# Editing an antibody against an HTH-like domain

The target is an HTH-like domain-containing protein from Rhodobacterales.

Target sequence: MLASELAEILTERCAAAEKREKVVAIHPAGIEFANELVGQPINEIAEIGTGHASYGTEIRKGIRLARFVALRG

Starting antibody Fv, with heavy (HC) and light (LC) chains each numbered sequentially: VH: EVHLVESGGGLVQPGRSLRLSCAASGFDFDDRYMHWVRQAPGKGLEWVSDIFPSSGRTGYADSVKGRFTVSRDNAKNSLYLQMNSLRGEDTAIYYCAKGPIPKRGIGSLIMDVWGQGTTVTVSS VL: DIQMTQSPILLSASVGDRVTITCRASQSIRRFLNWYQQRTNGSPRLLIYAASNLQSGVPSRFSGSGSGTDFTLTINSLQPDDEADYYCQQYVVLSKYTFGAGTRLEIK

Backbone model:
Amino acid sequence: MLASELAEILTERCAAAEKREKVVAIHPAGIEFANELVGQPINEIAEIGTGHASYGTEIRKGIRLARFVALRG
Amino acid sequence: EVHLVESGGGLVQPGRSLRLSCAASGFDFDDRYMHWVRQAPGKGLEWVSDIFPSSGRTGYADSVKGRFTVSRDNAKNSLYLQMNSLRGEDTAIYYCAKGPIPKRGIGSLIMDVWGQGTTVTVSS
Amino acid sequence: DIQMTQSPILLSASVGDRVTITCRASQSIRRFLNWYQQRTNGSPRLLIYAASNLQSGVPSRFSGSGSGTDFTLTINSLQPDDEADYYCQQYVVLSKYTFGAGTRLEIK
């Protein structure tokens, strides 16, 4: 997947989230797309997708968690 | 009322340097994606560089990597392009362009307003 | 890199005509395509973003369509000041935003 596509997914998830719950939308995206996010520019994806490069931290937390959790389809 | 004004173009010999400036007014410069795009005489548009407003990430076209450096000074509402080791193929009109308000998504990367351009001529 | 192929290279038409300009990407760019107008001695002007969205201040006779690899710009009821060069541009690959080579529209 392209970084731009991952950023668009993040935008859609943030748009669907309630105000003040954006971290709750971002974390699961990191879990769900952990394999696609390997080698990707995480901070740039976060900045484009959410407006904030600092949400890259939350994406990385989701990627780490994905090694211990299997998402149901 | 939105304006982008490029300056610093001129005639230079190959191997020399120039620094271009883009003065911005009429909008909140601090949160916009900014771009440099060039157009060689009689040719089409070629994207050159961008700079992200939050992270400060910079990107470059392969033709200019290692020779050109983009920067911004938010206190001066200005975008810069340092051009080193200039070559004949760098001869072009150089435009700065801005992105829209970055509400989210890849739409923040579109170039919705452009300056008038500044001409760089690299010739012996 | 993604290559953007525009056709035709040169288009000649009359005031009032409907004209279509085509842009093809070498791989899918989804809907992440912009159209720009550049009049003689002018700067580029954004017309259409995300394949089909009309930029503010652009006349409604301009429209865009397409997704994936094939895109069109349509000008209905051509006006004299539509004489210009037109460029498509993809923005799907970060910091590698490729433009088409351009289409020159001449008014008879």
């Amino acid at each position: 997947m392209l970084a731009s596509e991952l950023a668009e997914i993040l935008t859609e998830r943030c748009a669907a989230a309630e105000k003040r719950e954006k971290v709750v939308a971002i974390h699961p995206a990191g879990i769900e797309f952990a394999n696609e996010l390997v080698g990707q520019p995480i901070n740039e994806i976060a900045e484009i997708g959410t407006g904030h490069a600092s949400y890259g931290t939350e994406i990385r937390k989701g990627i780490r968690l994905a090694r211990f959790v299997a998402l149901r389809g | 009322e939105v304006h982008l004004v490029e300056s610093g173009g001129g005639l230079v010999q190959p191997g020399r340097s120039l620094r271009l400036s883009c003065a911005a007014s009429g909008f909140d410069f601090d949160d916009r994606y900014m771009h440099w795009v060039r157009q060689a005489p009689g040719k089409g548009l070629e994207w050159v560089s961008d700079i992200f407003p939050s992270s400060g990430r910079t990107g470059y076209a392969d033709s200019v990597k290692g020779r050109f450096t983009v920067s911004r000074d938010n206190a001066k509402n200005s975008l810069y392009l340092q051009m080193n080791s200039l070559r004949g193929e760098d001869t072009a009109i150089y435009y700065c362009a801005k992105g829209p308000i970055p509400k989210r998504g890849i739409g923040s990367l579109i170039m919705d307003v452009w300056g008038q351009g500044t001409t760089v001529t690299v010739s012996s | 890199d993604i290559q953007m192929t525009q056709s035709p290279i040169l288009l000649s038409a009359s005031v009032g005509d409907r004209v279509t300009i085509t842009c093809r990407a070498s791989q899918s760019i989804r809907r992440f395509l912009n159209w720009y107008q550049q009049r003689t001695n002018g700067s580029p002007r954004l017309l259409i973003y995300a394949a089909s969205n009309l930029q503010s201040g652009v006349p409604s006779r301009f429209s865009g369509s397409g997704s994936g690899t094939d895109f069109t710009l349509t000008i209905n009821s051509l006006q004299p000041d539509d004489e210009a060069d037109y460029y498509c541009q993809q923005y799907v690959v970060l910091s590698k935003y490729t433009f088409g080579a351009g289409t020159r529209l001449e008014i008879k």

All structures and binding effects here, however plausible, are computed predictions rather than measurements.

## Mutant 1

What do HC R57F, LC R30E and LC L94R do? HC Arg57 and LC Arg30 form salt bridges with target Glu44 and Glu5, respectively, while LC Leu94 rests against target Ala3 and Ile48.

Prediction: The combination is very harmful, leaving no reliable binding pose. Removing two positive charges and placing an acid near target Glu5 probably suits this acidic surface poorly.

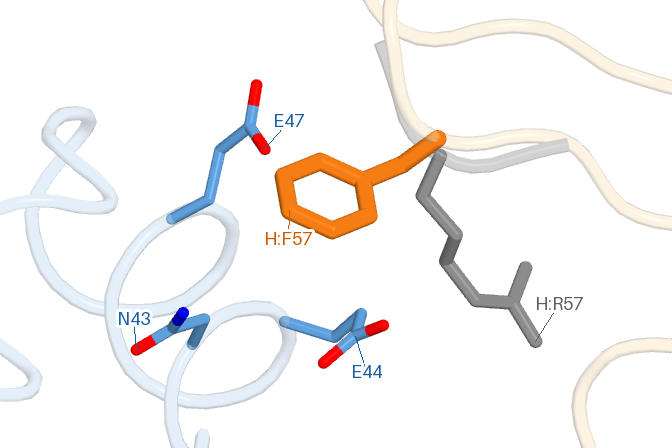
HC R57F overlaid on the earlier pose, with the old side chain gray, the new orange, and target Asn43, Glu44 and Glu47 blue. Each close-up shows one of several predicted models, with close polar atoms joined by dashes; the text counts only contacts that most of the models share.

## Mutant 2

How about HC Y33A, F52S and I106M with LC L94V? HC Tyr33, HC Phe52 and LC Leu94 surround target Ile48, and HC Ile106 meets target Ser4 and Glu8.

Prediction: These edits are very harmful, and the antibody's placement becomes uncertain. Three smaller side chains likely strip hydrophobic cover from target Ile48.

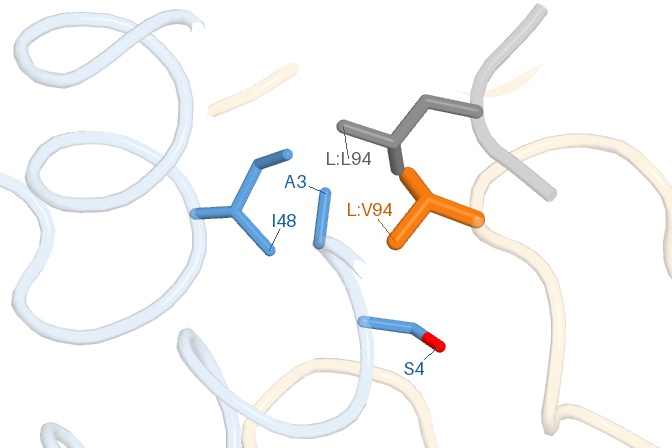
LC L94V with target Ala3, Ser4 and Ile48.

## Mutant 3

What follows from HC S54H with LC V92G and V93Q? HC Ser54 hydrogen-bonds through its backbone to target Glu47. LC Val92 touches target Leu2 and bonds to Ser4, while LC Val93 has no stable partner.

Prediction: The set is helpful and becomes the template, the design that later edits build on. LC Gly92 adds a backbone-to-backbone hydrogen bond with target Ser4, perhaps because glycine lets the loop approach more closely. HC His54 and LC Gln93 only graze the target.

Elsewhere, HC Leu109 reaches target Ile48 and LC Arg30 gains a salt bridge to target Glu8, although HC Arg57 loses its bridge and HC Ile106 leaves Glu8.

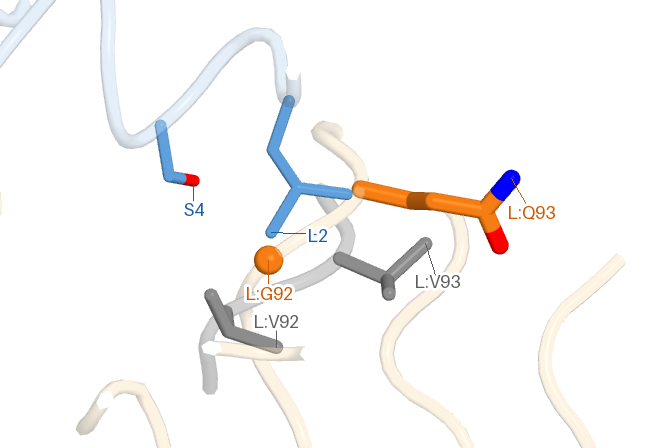
LC V92G and V93Q with target Leu2 and Ser4.

## Mutant 4

How do HC S55K, HC R104H and LC L94Y fare? HC Ser55 hydrogen-bonds to target Glu47, HC Arg104 brushes target Thr11, and LC Leu94 sits among target Ala3, Glu44, Ile45 and Ile48.

Prediction: Together they are harmful. HC His104 reaches target Thr50 and Gly51, but HC Lys55 disengages, and LC Tyr94 trades target Ala3 and Ile45 for Pro41. The lost hydrogen bonds and a poorly fitting ring may both contribute.

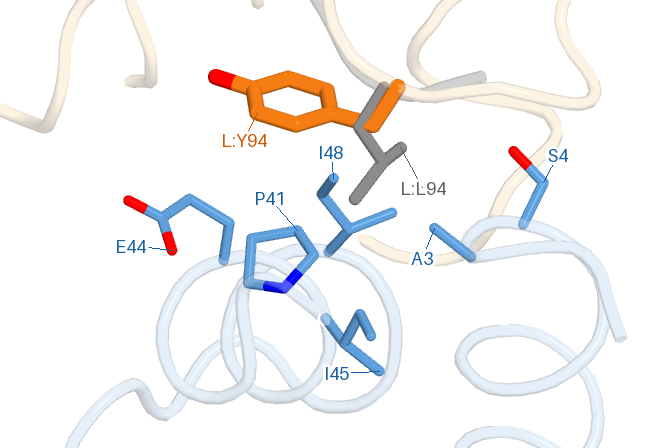
LC L94Y with target Ala3, Pro41, Glu44, Ile45 and Ile48.

## Mutant 5

What happens with HC S55G plus LC I29F and R31L? HC Ser55 bonds to target Glu47, LC Ile29 skims target Leu2, and LC Arg31 pairs with target Glu8.

Prediction: The effect is harmful. LC Phe29 stays peripheral, while HC Gly55 and LC Leu31 lack the polar side chains that held the two glutamates, a plausible cause. HC Arg104 also nears the like-charged target Lys22.

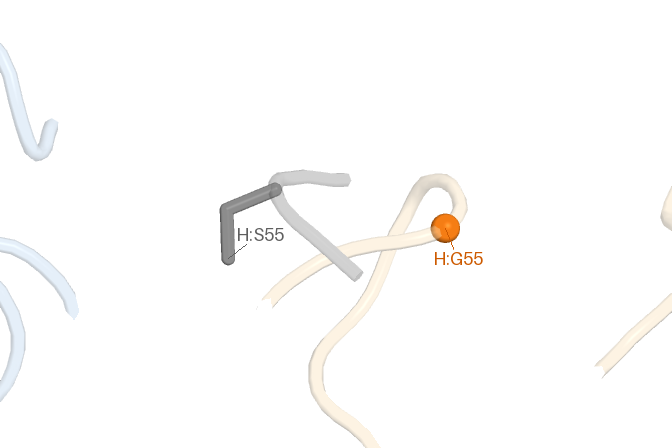
HC S55G, with the old binder overlaid on the new pose.

## Mutant 6

What if HC F52Y, R57P and L109Y join LC S28D? HC Phe52 lies against target Glu44, Glu47 and Ile48, HC Arg57 against target Asn43 and Glu44, and HC Leu109 against target Ile48. LC Ser28 grazes target Leu2.

Prediction: This is very harmful, and no dependable pose emerges. Proline may distort CDR-H2, and the tyrosines may crowd target Ile48.

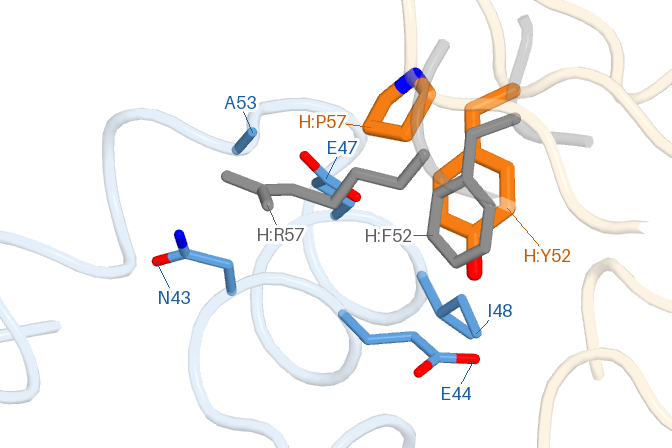
HC F52Y and R57P with target Asn43, Glu44, Glu47 and Ile48.

## Mutant 7

Where do HC P53L, HC R57K and LC Y91F lead? HC Pro53 brushes target Glu47, HC Arg57 contacts target Asn43 and Glu44, and the LC Tyr91 backbone bonds to target Ser4.

Prediction: The edits are harmless but bring no clear gain, so the template stays. HC Leu53, His54 and Tyr33 gain hydrogen bonds to target Glu47, while HC Lys57 keeps only target Glu44. LC Phe91 retains its bond, presumably because a backbone interaction needs no ring hydroxyl.

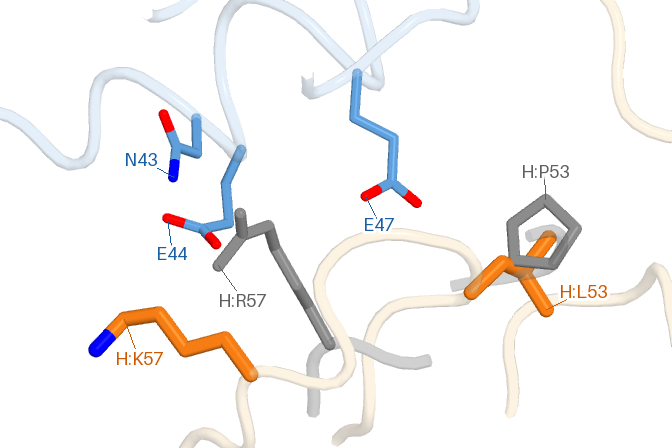
HC R57K and P53L with target Asn43, Glu44 and Glu47.

## Mutant 8

What comes of HC S55R and R104L with LC F32Y and G92Q? HC Ser55 bonds to target Glu47, and HC Arg104 skims target Thr11. LC Phe32 covers target Leu2, Ser4, Glu5 and Glu8, while LC Gly92 bonds to that same serine.

Prediction: The result is very harmful, with no trustworthy pose. Adding a side chain at LC 92 may obstruct the close backbone approach, though the other edits could share the blame.

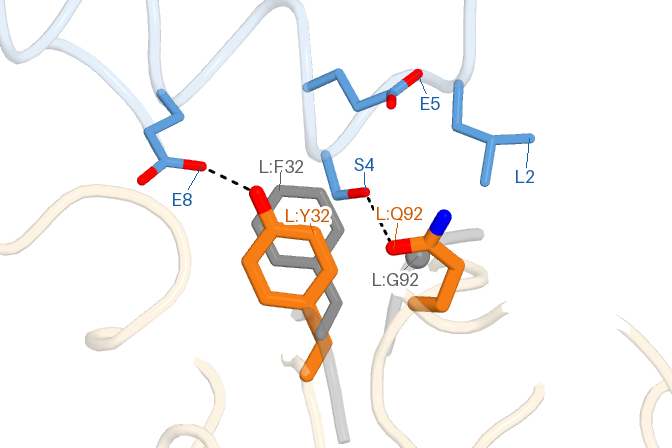
LC F32Y and G92Q with target Leu2, Ser4, Glu5 and Glu8.

## Mutant 9

How does the template respond to HC Y33W, F52H, S55I and I106V? HC Tyr33 and Phe52 share target Ile48, HC Ser55 bonds to target Glu47, and HC Ile106 touches target Ser4.

Prediction: These edits are harmful. HC Trp33 and Val106 both contact target Ile48, but HC His52 keeps only target Glu47, and HC Ile55 loses the serine's hydrogen bonds. A looser CDR-H2 grip is the likely cost.

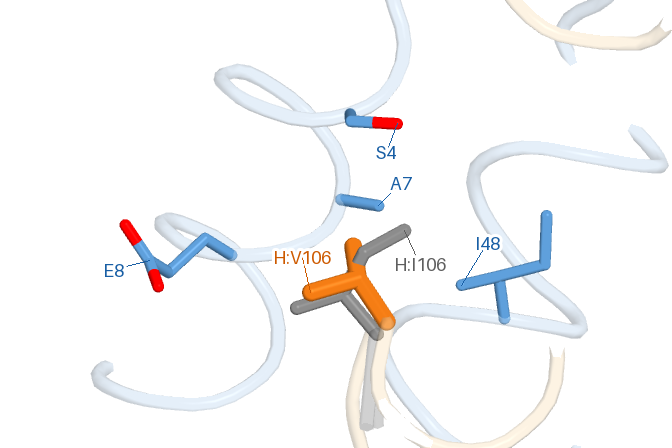
HC I106V with target Ser4, Ala7, Glu8 and Ile48.

## Mutant 10

What about HC S55P and R57K with LC R31D and Y91A? HC Ser55 and Arg57 span target Asn43, Glu44 and Glu47. LC Arg31 pairs with target Glu8, and LC Tyr91 bonds to target Ser4.

Prediction: The mix is very harmful, and the pose is unresolved. HC R57K appeared in harmless mutant 7, so suspicion falls on the rigid proline, the lost ring or an aspartate repelling target Glu8.

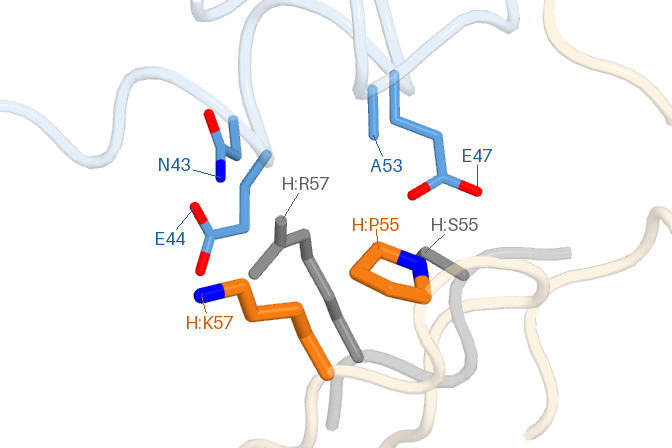
HC R57K and S55P with target Asn43, Glu44, Glu47 and Ala53.

## Mutant 11

What do HC G105Y, HC L109Y and LC R30I change? HC Gly105 lightly touches target Thr11, Ile48 and Gly49, HC Leu109 meets target Ile48, and LC Arg30 bridges target Glu5 and Glu8.

Prediction: They are very harmful, yielding no convincing complex. Isoleucine cannot form salt bridges, and two new rings may overfill the space around CDR-H3.

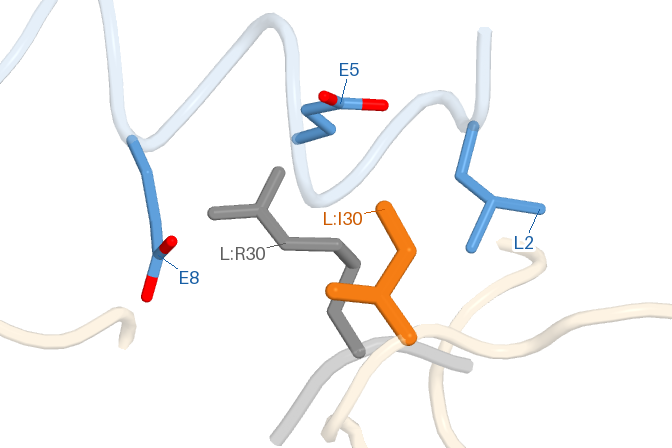
LC R30I with target Leu2, Glu5 and Glu8.

## Mutant 12

How do HC G105A, I106A and L109K combine with LC Y91R? HC Gly105 and Leu109 border target Ile48, while HC Ile106 and LC Tyr91 contact target Ser4.

Prediction: The outcome is very harmful, and the antibody cannot be placed reliably. A charged lysine beside the hydrophobic target Ile48 is one possible cause.

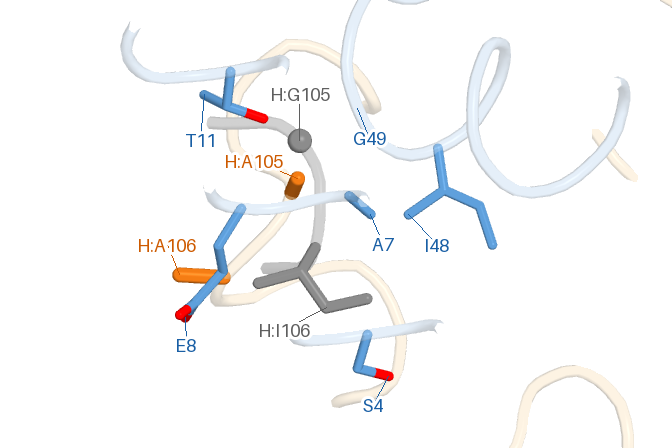
HC G105A and I106A with target Ser4, Glu8, Thr11 and Ile48.

## Mutant 13

What results from HC F52A, R57E and G105K with LC S28H? HC Phe52 and Arg57 both lean on target Glu44, whereas HC Gly105 and LC Ser28 make only glancing contacts.

Prediction: This set is harmful. HC Ala52 retains only target Glu47, HC Glu57 hydrogen-bonds to target Asn43, HC Lys105 finds no partner, and LC His28 stays marginal. Lost packing probably matters, as may HC Asp50 approaching the like-charged target Glu44.

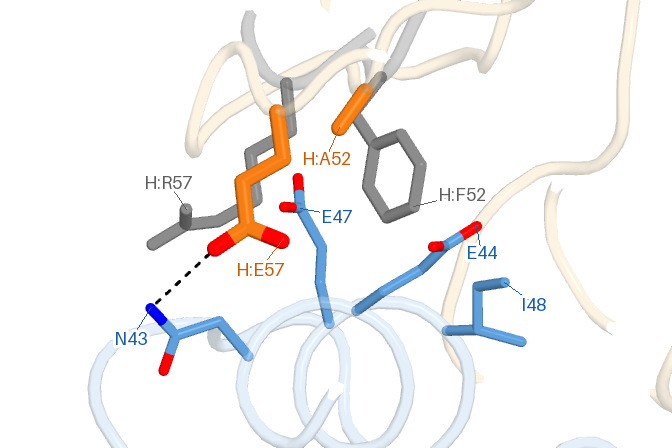
HC R57E and F52A with target Asn43, Glu44, Glu47 and Ile48.

## Mutant 14

What if HC F52V and L109F accompany LC G92L and L94Y? LC Gly92 bonds to target Ser4, and the other three original residues all touch target Ile48.

Prediction: The change is very harmful, leaving the pose uncertain. It plausibly disturbs both the backbone pairing and the hydrophobic fit.

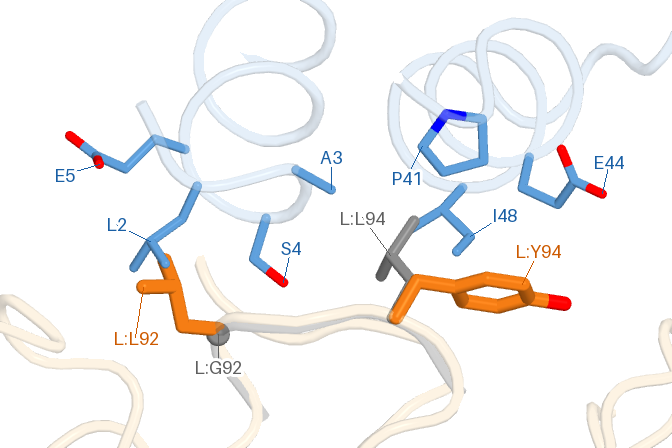
LC L94Y and G92L overlaid on the earlier pose, near target Ala3, Ser4, Glu44 and Ile48.

## Mutant 15

How do HC Y33I, R104K and I106G fare with LC L94I? HC Tyr33 touches target Ile48, HC Arg104 grazes target Thr11, and HC Ile106 meets target Ser4. LC Leu94 contacts target Ala3, Glu44, Ile45 and Ile48.

Prediction: The edits are helpful, and all four enter the template. LC Ile94 adds target Pro41 to the leucine's contacts, HC Lys104 settles against target Thr11, and HC Pro53 and His54 close on target Glu47. HC Ile33 and Gly106 touch only lightly, and some packing is lost, including HC Phe52 against target Ile48. Isoleucine's branching may fit better, or glycine may let CDR-H3 resettle, but no single edit can take the credit.

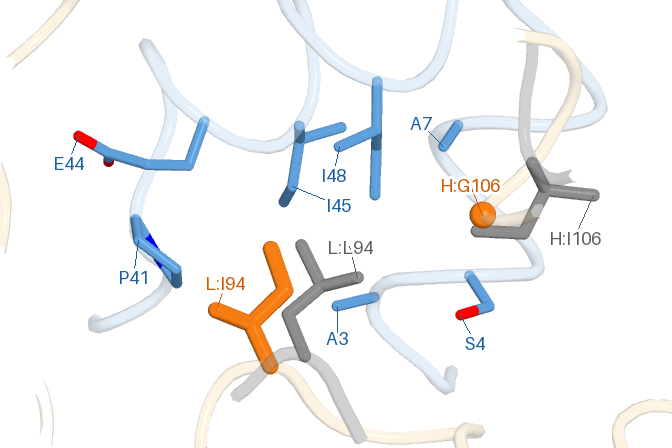
LC L94I and HC I106G with target Ala3, Ser4, Pro41, Ile45 and Ile48.

## Mutant 16

What happens with HC G105S and S108N plus LC R31S and F32Y? In this template, the HC Gly105 backbone bonds to target Thr11 and HC Ser108 touches target Ile48. LC Arg31 lacks a lasting partner, and LC Phe32 covers target Leu2, Ser4 and Glu5.

Prediction: On balance, the edits are harmful. LC Tyr32 adds hydrogen bonds to target Glu5 and Glu8, but HC Ser105 and Asn108 both let go. The CDR-H3 losses may outweigh the new bonds.

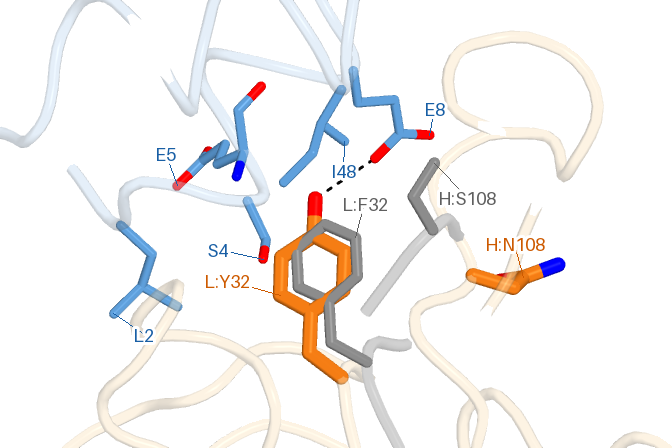
LC F32Y and HC S108N with target Leu2, Ser4, Glu5, Glu8 and Ile48.

## Mutant 17

What do HC D31A, S55T and G107Y do alongside LC S28R? HC Ser55 now touches and hydrogen-bonds to target Glu44. HC Asp31 and Gly107 have no stable contacts, and LC Ser28 skims target Leu2.

Prediction: This combination is helpful and is kept. HC Thr55 preserves the bond and also reaches target Asn43, plausibly through its extra methyl group, while HC Pro102 meets target Gly51. The other edits gain no contacts, though a more positive net charge may suit the acidic target.

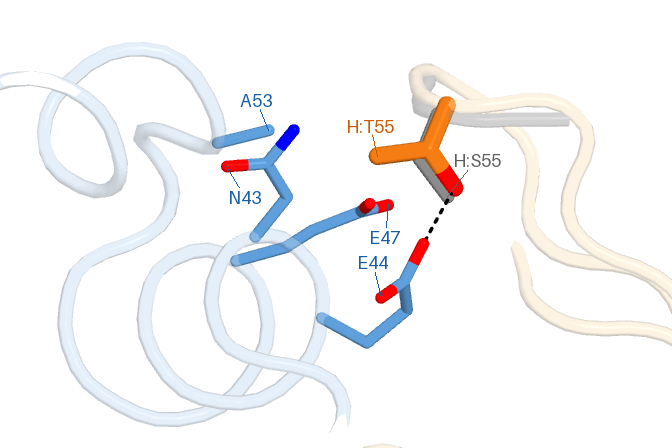
HC S55T with target Asn43, Glu44, Glu47 and Ala53.

## What the predictions favor

Mutant 17, which also carries the edits of mutants 3 and 15, is the best design overall and is predicted to bind far better than the start.

Final sequence: VH: EVHLVESGGGLVQPGRSLRLSCAASGFDFDARIMHWVRQAPGKGLEWVSDIFPHTGRTGYADSVKGRFTVSRDNAKNSLYLQMNSLRGEDTAIYYCAKGPIPKKGGYSLIMDVWGQGTTVTVSS VL: DIQMTQSPILLSASVGDRVTITCRASQRIRRFLNWYQQRTNGSPRLLIYAASNLQSGVPSRFSGSGSGTDFTLTINSLQPDDEADYYCQQYGQISKYTFGAGTRLEIK

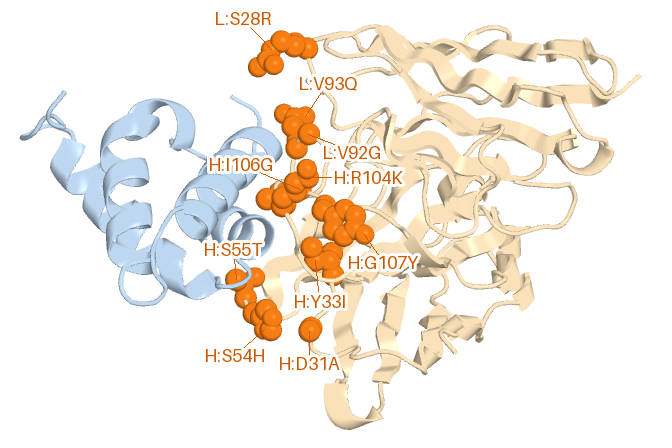
The final complex, with the target pale blue, the binder pale orange, and side chains that differ from the start as orange spheres.

Because edits always came in groups, preferences at single positions are inferences. The predictions favor hydrophobic cover for target Ile48 from HC Phe52, HC Leu109 and LC Ile94. Near the target's N-terminus, they favor glycine at LC 92 for backbone bonds to target Ala3 and Ser4, a phenyl ring at LC 32, and arginine at LC 30 for target Glu5 and Glu8. A small hydroxyl side chain at HC 55 suits target Glu44, with a long, basic one nearby at HC 57, while HC Lys104 and Gly105 hold target Thr11.

The changes to avoid are those seen only in mutants predicted to be harmful: acids at LC 30, LC 31 or HC 57, glutamine or leucine at LC 92, tyrosine at LC 94, and replacements of HC Phe52, Gly105 or Leu109.